Scientist: The target is a putative bacterial multidrug export ATP-binding/permease protein, possibly just one domain of it. Where is the site?

Colleague: Mainly along the target's strands and neighbouring loops, where a 72-residue minibinder inserts its first strand. All structures and binding outcomes here are computer predictions, not measurements.

Scientist: The target sequence is: MFLFDATIRENIAYGKAGATDGDIERAARMANIHDFIMELPDGYDTEVGERGVKLSGGQKQRVAIARVFLKDPPVLVFDEATSSLDNESESLIQEAMFRLSENRTTIIIAHRLSTVRHVDTIYVMRSGEIVEEGTHEALLAQDGYYAQLYARGGF

The starting binder is: RRRPIYILAQEEEGESDPNTWAREFRTREEAEEFARGLRRFVRRVRRKDPDLEARVEVRGNKVILHVRRIER

Predicted structure:
């Protein structure tokens, strides 16, 4: 996800022509980025991108999530965020992602498995095959490939 | 009513935009192997959600998943 050389407001509004300031604020709140934006001296009018204020990877990702809330697609696919985010940013992103999924079908391509324990069905892929299927708890109990992946990434 | 979340647990990191996921692999053979798994995943998801359309494409060493909901 990238930010245009524009304000935070313009970056969030990118996906929907005619979005109101209220729509933009609501999207930012749902993405858990509103409080951060309001801590900035210029708020939503803060310039970002290559020439503006540098946002962290987690902040950029939450701005991107706000764009998705505003676009309101009926189905979406996410790649789970990289492991270089700190625990607080990861938590805020996970909350926003689950909130985003409440009103739409969501596909998550998960590399790190910390966020998957609350879902009904996980499909586990190995070498071009779906080798396991089940809940987080059932897959751990099987002590197979999923459990190995979880032990490597879950900490 | 809560909408379904379908999770594919696997080792590769990719890049996503609301309706796509993509990853470039070192070789086409690796890409085609991953694409086969993605197609199997998509088939299982579509059995549970037949209004979901998804397409897996291989371009060179790059795998791209496209998703959308079929309108009625």
């Amino acid at each position: 996800m990238f930010l245009f050389d524009a304000t935070i407001r313009e970056n969030i509004a990118y996906g929907k022509a005619g979005a109101t300031d209220g729509d933009i604020e609501r999207a930012a709140r749902m993405a858990n980025i509103h409080d951060f934006i309001m801590e900035l001296p210029d708020g939503y009018d803060t310039e970002v991108g290559e020439r503006g204020v540098k946002l962290s990877g987690g902040q950029k990702q939450r701005v991107a999530i706000a764009r998705v809330f505003l676009k309101d697609p009926p189905v979406l696919v996410f790649d789970e965020a990289t492991s270089s985010l700190d625990n607080e940013s990861e938590s805020l992103i996970q909350e926003a992602m689950f909130r985003l999924s409440e009103n739409r079908t969501t596909i998550i391509i998960a590399h790190r498995l910390s966020t998957v324990r609350h879902v009904d069905t996980i499909y586990v892929m190995r070498s071009g095959e779906i080798v396991e299927e089940g809940t987080h708890e059932a897959l751990l109990a099987q002590d197979g490939y999923y459990a190995q992946l979880y032990a490597r990434g879950g900490f | 009513r809560r909408r379904p979340i379908y999770i594919l647990a696997q080792e590769e990191e990719g890049e996503s935009d609301p309706n796509t996921w993509a990853r470039e692999f070192r070789t086409r053979e690796e890409a085609e192997e991953f694409a086969r798994g993605l197609r199997r995943f998509v088939r299982r998801v579509r059995r549970k959600d037949p209004d979901l359309e998804a397409r897996v494409e291989v371009r060179g060493n790059k795998v791209i998943l496209h998703v959308r909901r079929i309108e009625r």

Each trial makes substitutions in the best binder so far, the template. Is the variant with Tyr6 to Arg, Phe41 to Leu, Lys48 to Gln and Leu65 to Ile predicted to bind better, worse or the same?

Colleague: Worse. Binder Tyr6 makes backbone hydrogen bonds with target Thr106 and Ile108. Arg loses them and lies against target Phe98, Ile108 and Val119 as the pose shifts. Disturbed strand pairing may be the cost, though no substitution is isolated.

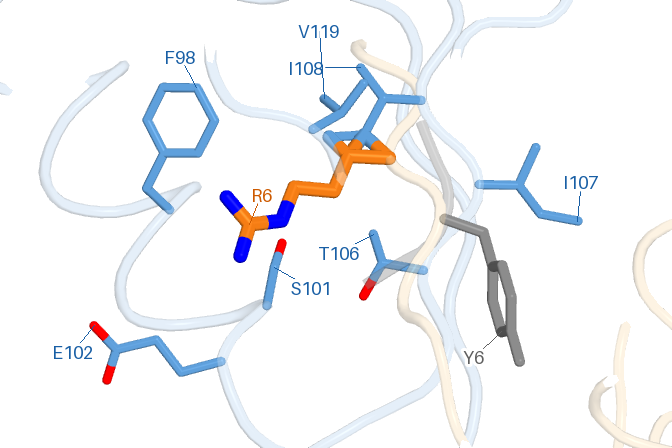
Tyr6 to Arg near target Phe98, Ile108 and Val119, with the old binder overlaid on the new pose: old side chain gray, new orange, target residues blue. Throughout, dashed lines are the polar contacts of just the one model drawn; a bond that most other predictions lack is treated as absent in the text.

Scientist: Do Glu11 to Asp, Phe34 to Met, Phe41 to Leu and Arg68 to Phe improve predicted binding?

Colleague: No, they make it worse. The shorter Asp11 loses hydrogen bonds to target His111 and Tyr145. Leu41 keeps target Tyr123 but loses Ile107, and the binder's first strand sheds some packing.

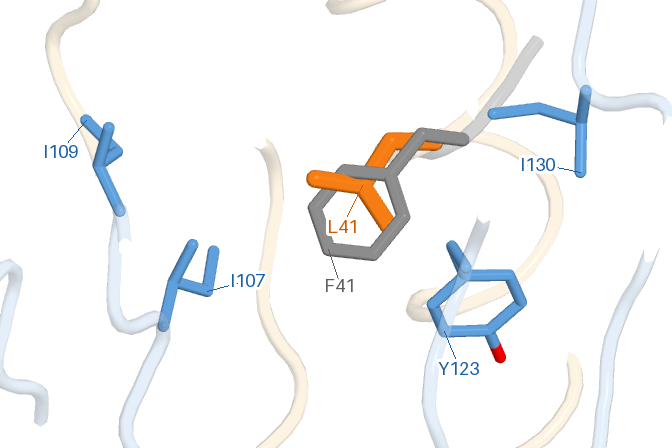
Phe41 to Leu beside target Ile107 and Tyr123.

Scientist: Would Pro4 to Lys loosen the modelled grip?

Colleague: No, it stays about the same, so the template stands. Lys keeps the backbone bond to target Thr106, adds one to Arg104 and touches Thr105. Extra contacts need not bring a gain.

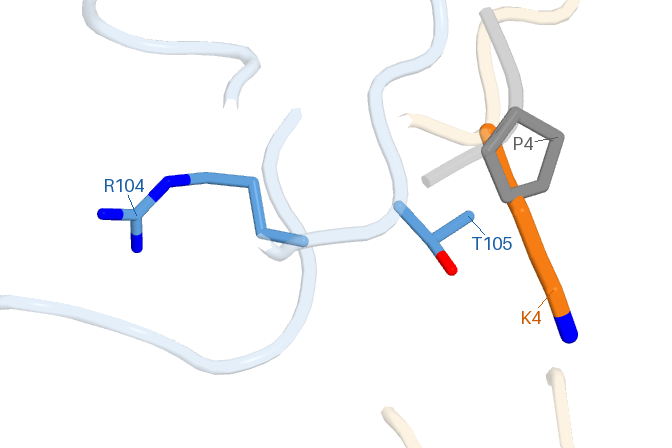
Pro4 to Lys beside target Arg104 and Thr105.

Scientist: What does Leu52 to Glu do to the complex's predicted strength?

Colleague: It weakens it greatly, leaving no reliable pose. Leu52, on the binder's fourth strand, rests against target Val75, and a charge probably suits that greasy spot poorly.

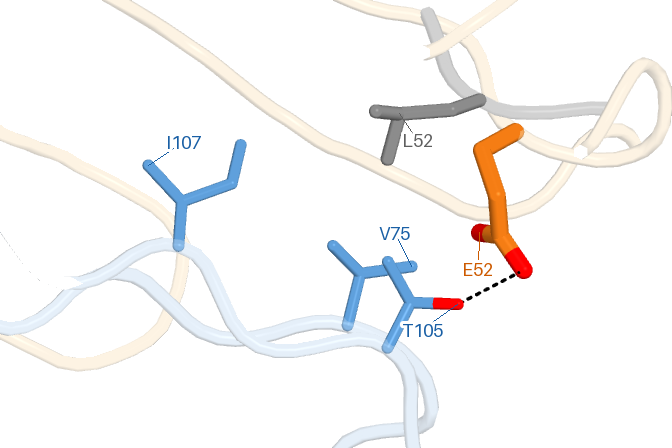
Leu52 to Glu with target Val75, Thr105 and Ile107.

Scientist: With Asn19 to Phe, Arg40 to Val, Phe41 to Ile and Asp49 to Ser, is the prediction better, worse or unchanged?

Colleague: Far worse. Phe19 trades a hydrogen bond to target Val75's backbone for contact with Pro73 and Pro74. Val40 cannot keep arginine's salt bridge to target Glu129 or its bond to Gly128. The pose moves, perhaps because those polar anchors are gone.

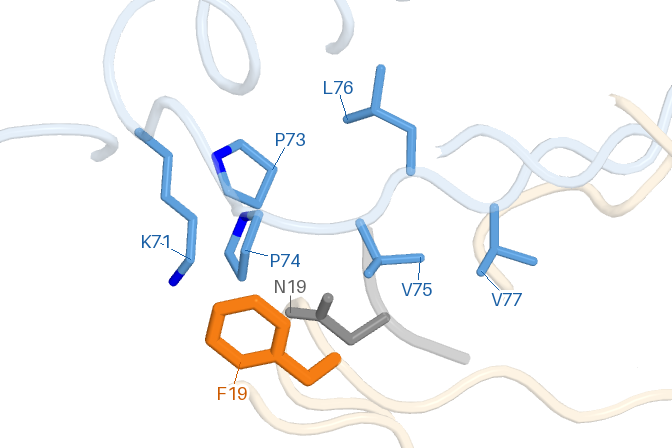
Asn19 to Phe near target Pro73, Pro74 and Val75.

Scientist: Does Thr20 to Leu help predicted binding?

Colleague: No, it hurts badly. Thr20, on the binder's third strand, only grazes target Val77. Leu packs against Val77 and Phe78, but binder Gly14 loses its bond to target Asp79, and binder Ser16 its contact with Phe78.

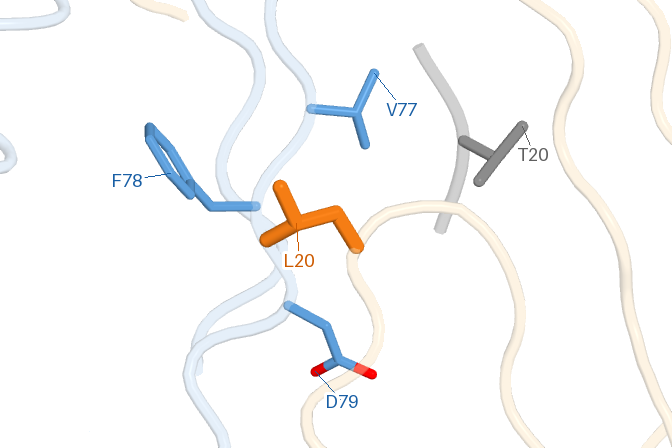
Thr20 to Leu near target Val77, Phe78 and Asp79, with the old binder overlaid on the new pose.

Scientist: Would Phe34 to Glu cost the binder its predicted grip?

Colleague: No, the grip tightens, and this becomes the template. Phe34, in the binder's helix, packs against target Met125, which Glu hardly reaches. Binder Gln10 gains a backbone hydrogen bond to target His111, while binder Trp21 loses contact with Val77. The first strand may settle better, but the contacts don't clearly explain the gain.

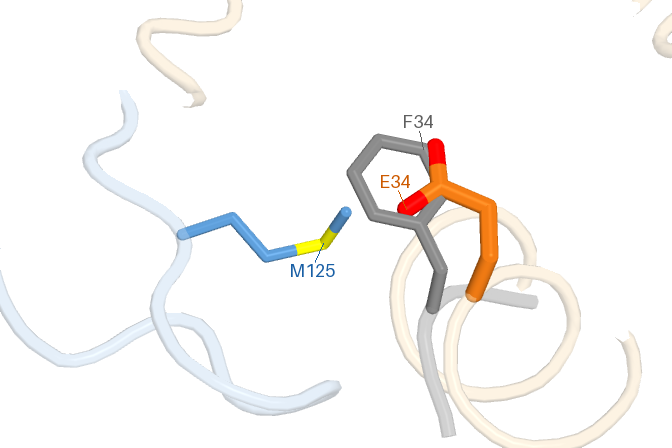
Phe34 to Glu beside target Met125.

Scientist: How do Leu8 to Phe, Gln10 to Asp, Leu38 to Phe and Val67 to Pro affect computed strength?

Colleague: They weaken it sharply, and no credible pose emerges. In the template, binder Leu8 and Gln10 pack against target Ile109 and Met125, and binder Val67 against Val75 and Val77. Bulk or charge might disrupt that packing, and proline lacks the backbone NH a strand pairs with.

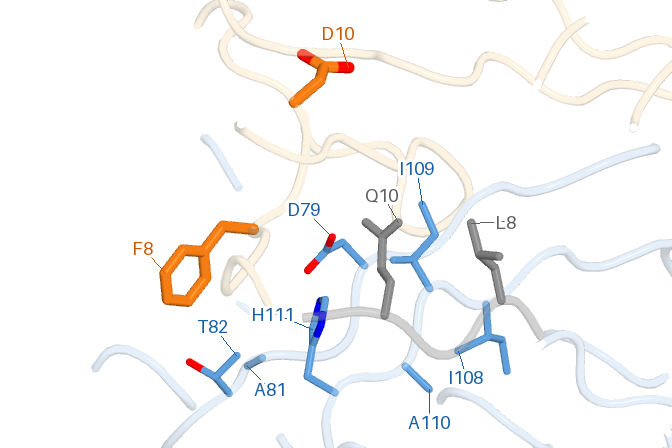
Leu8 to Phe and Gln10 to Asp near target Ile109, Ala110 and His111, with the variant overlaid on the earlier pose.

Scientist: Do Glu13 to Ser, Asp49 to Glu, Leu52 to Asp and Arg68 to Ala leave predicted binding better, worse or the same?

Colleague: Much worse, with no dependable pose. The template's Glu13, in a loop, hydrogen-bonds to target Thr82 and touches His111. Serine may be too short, and position 52 again brings charge toward target Val75.

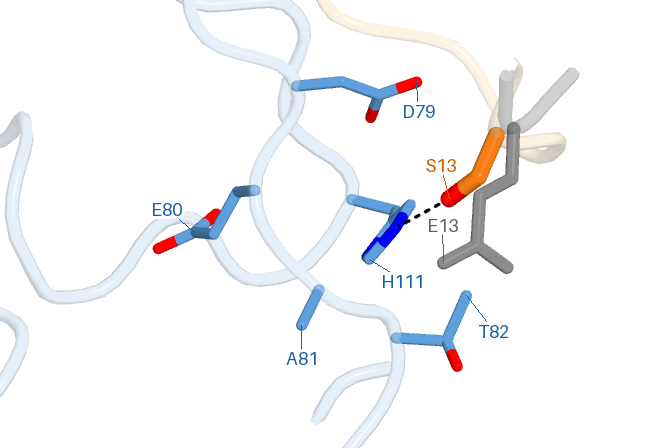
Glu13 to Ser near target Thr82 and His111.

Scientist: Is binding expected to improve with Ser16 to Ala, Arg36 to Ile, Arg44 to Met and Leu52 to Phe?

Colleague: No, it gets far worse. Ala16 lacks the hydroxyl that bonds to the backbone of target Val77 and Asp79. Met44 keeps its packing but loses the salt bridge to target Glu133, and binder Arg40 loses its bridge to Glu129. Phe52 adds contact with target Ile107, which apparently doesn't compensate.

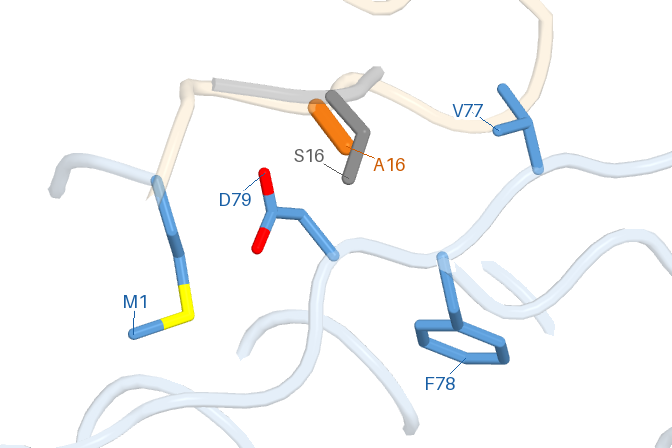
Ser16 to Ala beside target Val77, Phe78 and Asp79.

Scientist: Would Glu13 to Asp alone loosen the predicted grip?

Colleague: Yes, drastically, and the binder can't be placed with confidence. Asp keeps the charge but is one carbon shorter, which suggests that reaching target Thr82 and His111 matters.

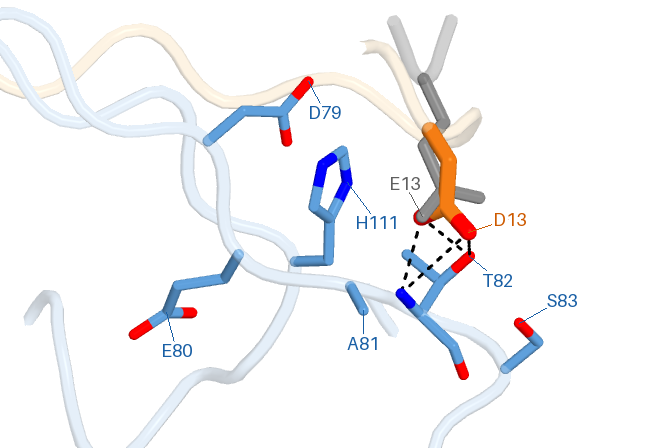
Glu13 to Asp near target Thr82 and His111.

Scientist: What do Arg3 to Gly, Glu33 to Ile, Asp49 to Trp and Arg68 to Lys do to the modelled complex?

Colleague: They weaken it severely, leaving its arrangement uncertain. Gly removes the side chain lying against target Asn103 and Arg104, and Ile replaces a polar neighbour of target Ser127. The other two positions scarcely touch the target, and the cause is unresolved.

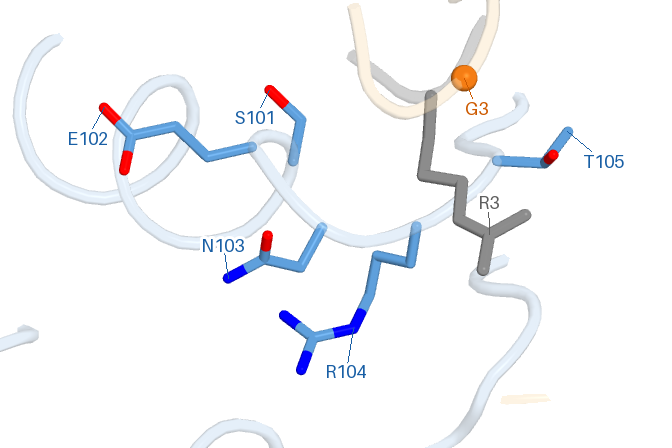
Arg3 to Gly near target Asn103 and Arg104.

Scientist: Is the prediction for Ile5 to Val, Glu13 to Met, Glu15 to Arg and Phe41 to Leu better, worse or level?

Colleague: Far worse, without a trustworthy pose. Val trims a side chain packed against target Phe98, Ile108 and Val119, but needn't be responsible: Met13 also removes the carboxylate that bonds to target Thr82.

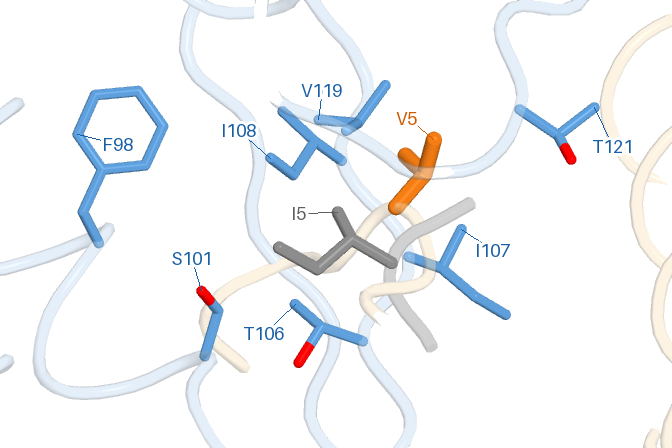
Ile5 to Val near target Phe98, Ile108 and Val119.

Scientist: Does Thr20 to Val improve computed binding?

Colleague: No, it makes it much worse. Both residues merely brush target Val77, so contacts don't explain it. Val and Leu both lack threonine's hydroxyl, which might support the binder's own shape.

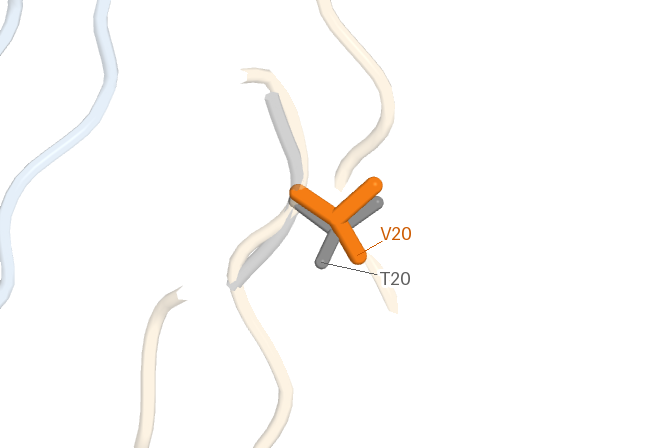
Thr20 to Val, with no target residue close enough to draw.

Scientist: With Ile5 to Thr, Ile7 to Ala, Glu11 to Pro and Lys48 to Arg, would the predicted grip slip?

Colleague: No, it tightens, and all four enter the template. Thr5 loses target Phe98 and Ser101 but gains backbone bonding with Asp120. Ala7 gives up target Ile108 and adds backbone pairing with Thr121, so smaller side chains may let the strands sit closer. Pro11 touches target Phe155, as Glu did. Where Lys48 hydrogen-bonds to target Thr121, Arg packs against it, bonds to Tyr123 and forms a salt bridge with Glu133. No single substitution can take the credit.

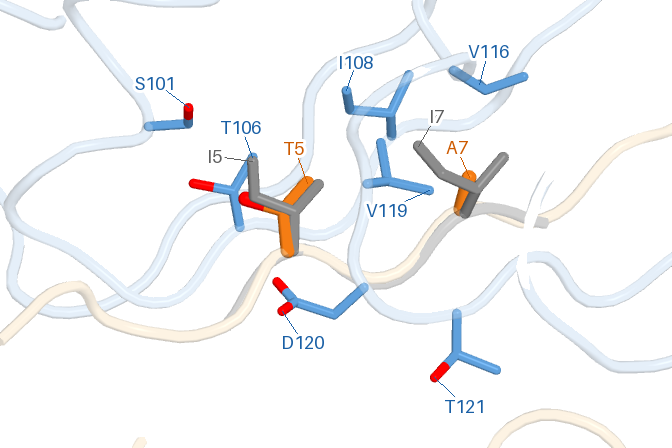
Ile7 to Ala and Ile5 to Thr near target Val116, Val119, Asp120 and Thr121.

Scientist: What do Arg3 to Asn, Trp21 to His, Arg48 to Gln and Arg69 to Leu do to predicted strength?

Colleague: They reduce it greatly. Asn3 still touches target Arg104, and His21 still bonds to target Asp79. But neutral Gln48 loses the bridge to target Glu133, and Leu69 swaps a hydrogen bond to target Thr105 for packing against Pro74 and Val75. Either loss could contribute.

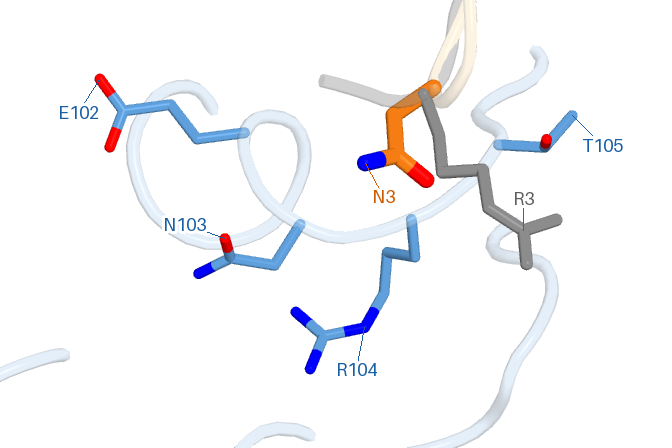
Arg3 to Asn near target Asn103 and Arg104.

Scientist: Are Tyr6 to Leu, Glu12 to Ala, Glu13 to Asp and Phe41 to Asn predicted to be better, worse or neutral?

Colleague: Far worse, with no convincing pose. Both of the binder's replaced aromatic rings pack against target Tyr123 in the template. Asp13 was already damaging alone, so their share is unclear.

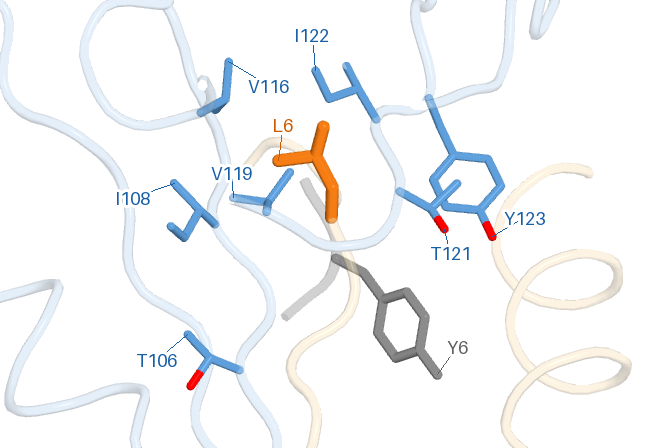
Tyr6 to Leu near target Thr106, Ile108 and Tyr123, with the variant overlaid on the earlier pose.

Scientist: Do Pro4 to Tyr, Ala7 to Phe, Gln10 to Leu and Ser16 to Phe improve the prediction?

Colleague: No, they worsen it greatly, and the pose is undetermined. Binder Ala7 sits against target Val116, Val119 and Ile122, a space that accepts Ile but may not fit a ring. Phe16 also removes the hydroxyl that bonds to target Asp79's backbone.

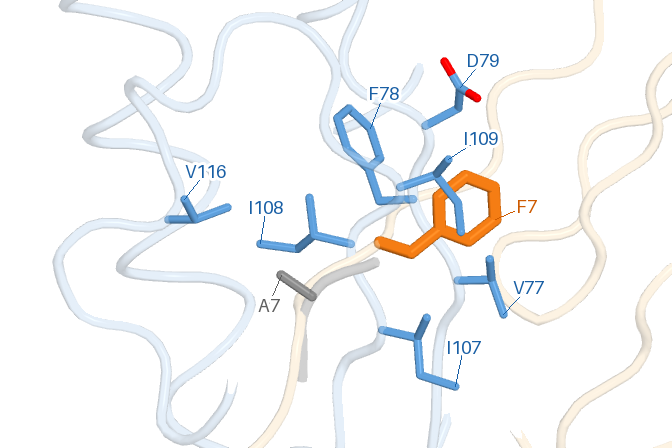
Ala7 to Phe near target Ile108 and Val116, with the variant overlaid on the earlier pose.

Scientist: Which design is best overall?

Colleague: The one carrying Phe34 to Glu, Ile5 to Thr, Ile7 to Ala, Glu11 to Pro and Lys48 to Arg. It is predicted to bind far better than the start, with a confidently modelled interface.

Its sequence is: RRRPTYALAQPEEGESDPNTWAREFRTREEAEEEARGLRRFVRRVRRRDPDLEARVEVRGNKVILHVRRIER

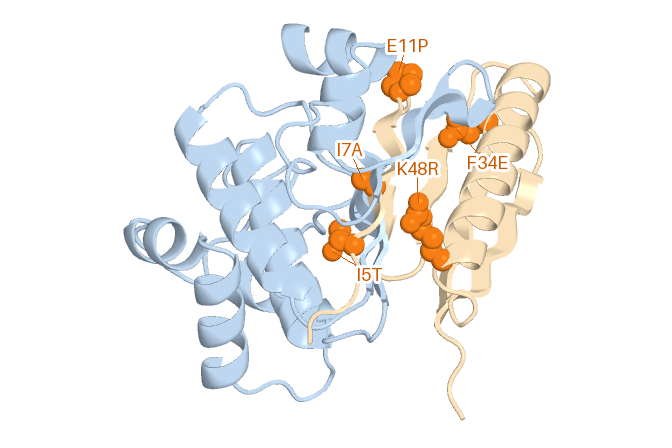
The final complex, target pale blue and binder pale orange, with side chains that differ from the start as orange spheres.

Scientist: So what does this target want from a binder?

Colleague: The predictions favor a strand, binder positions 4 to 10, whose backbone pairs with target Thr106 to Ala110 on one side and Asp120 to Met125 on the other. The best version has small side chains at 5 and 7, with Tyr6 and Leu8 packing against target Tyr123.

Around that strand, they favor Glu13's reach toward target Thr82, hydroxyls at binder 16 and 20, and Leu52 against target Val75. On the binder's helix, Glu beats Phe at 34. The best design keeps Phe41 against target Ile107 and Tyr123, with arginines at 40, 44 and 48 facing target Glu129 and Glu133, though those positions were only changed in combinations.

They disfavor shortening Glu13, charge at 52 and Leu or Val at 20. Less certainly, they disfavor crowding the central strand or trading polar anchors for greasy contact.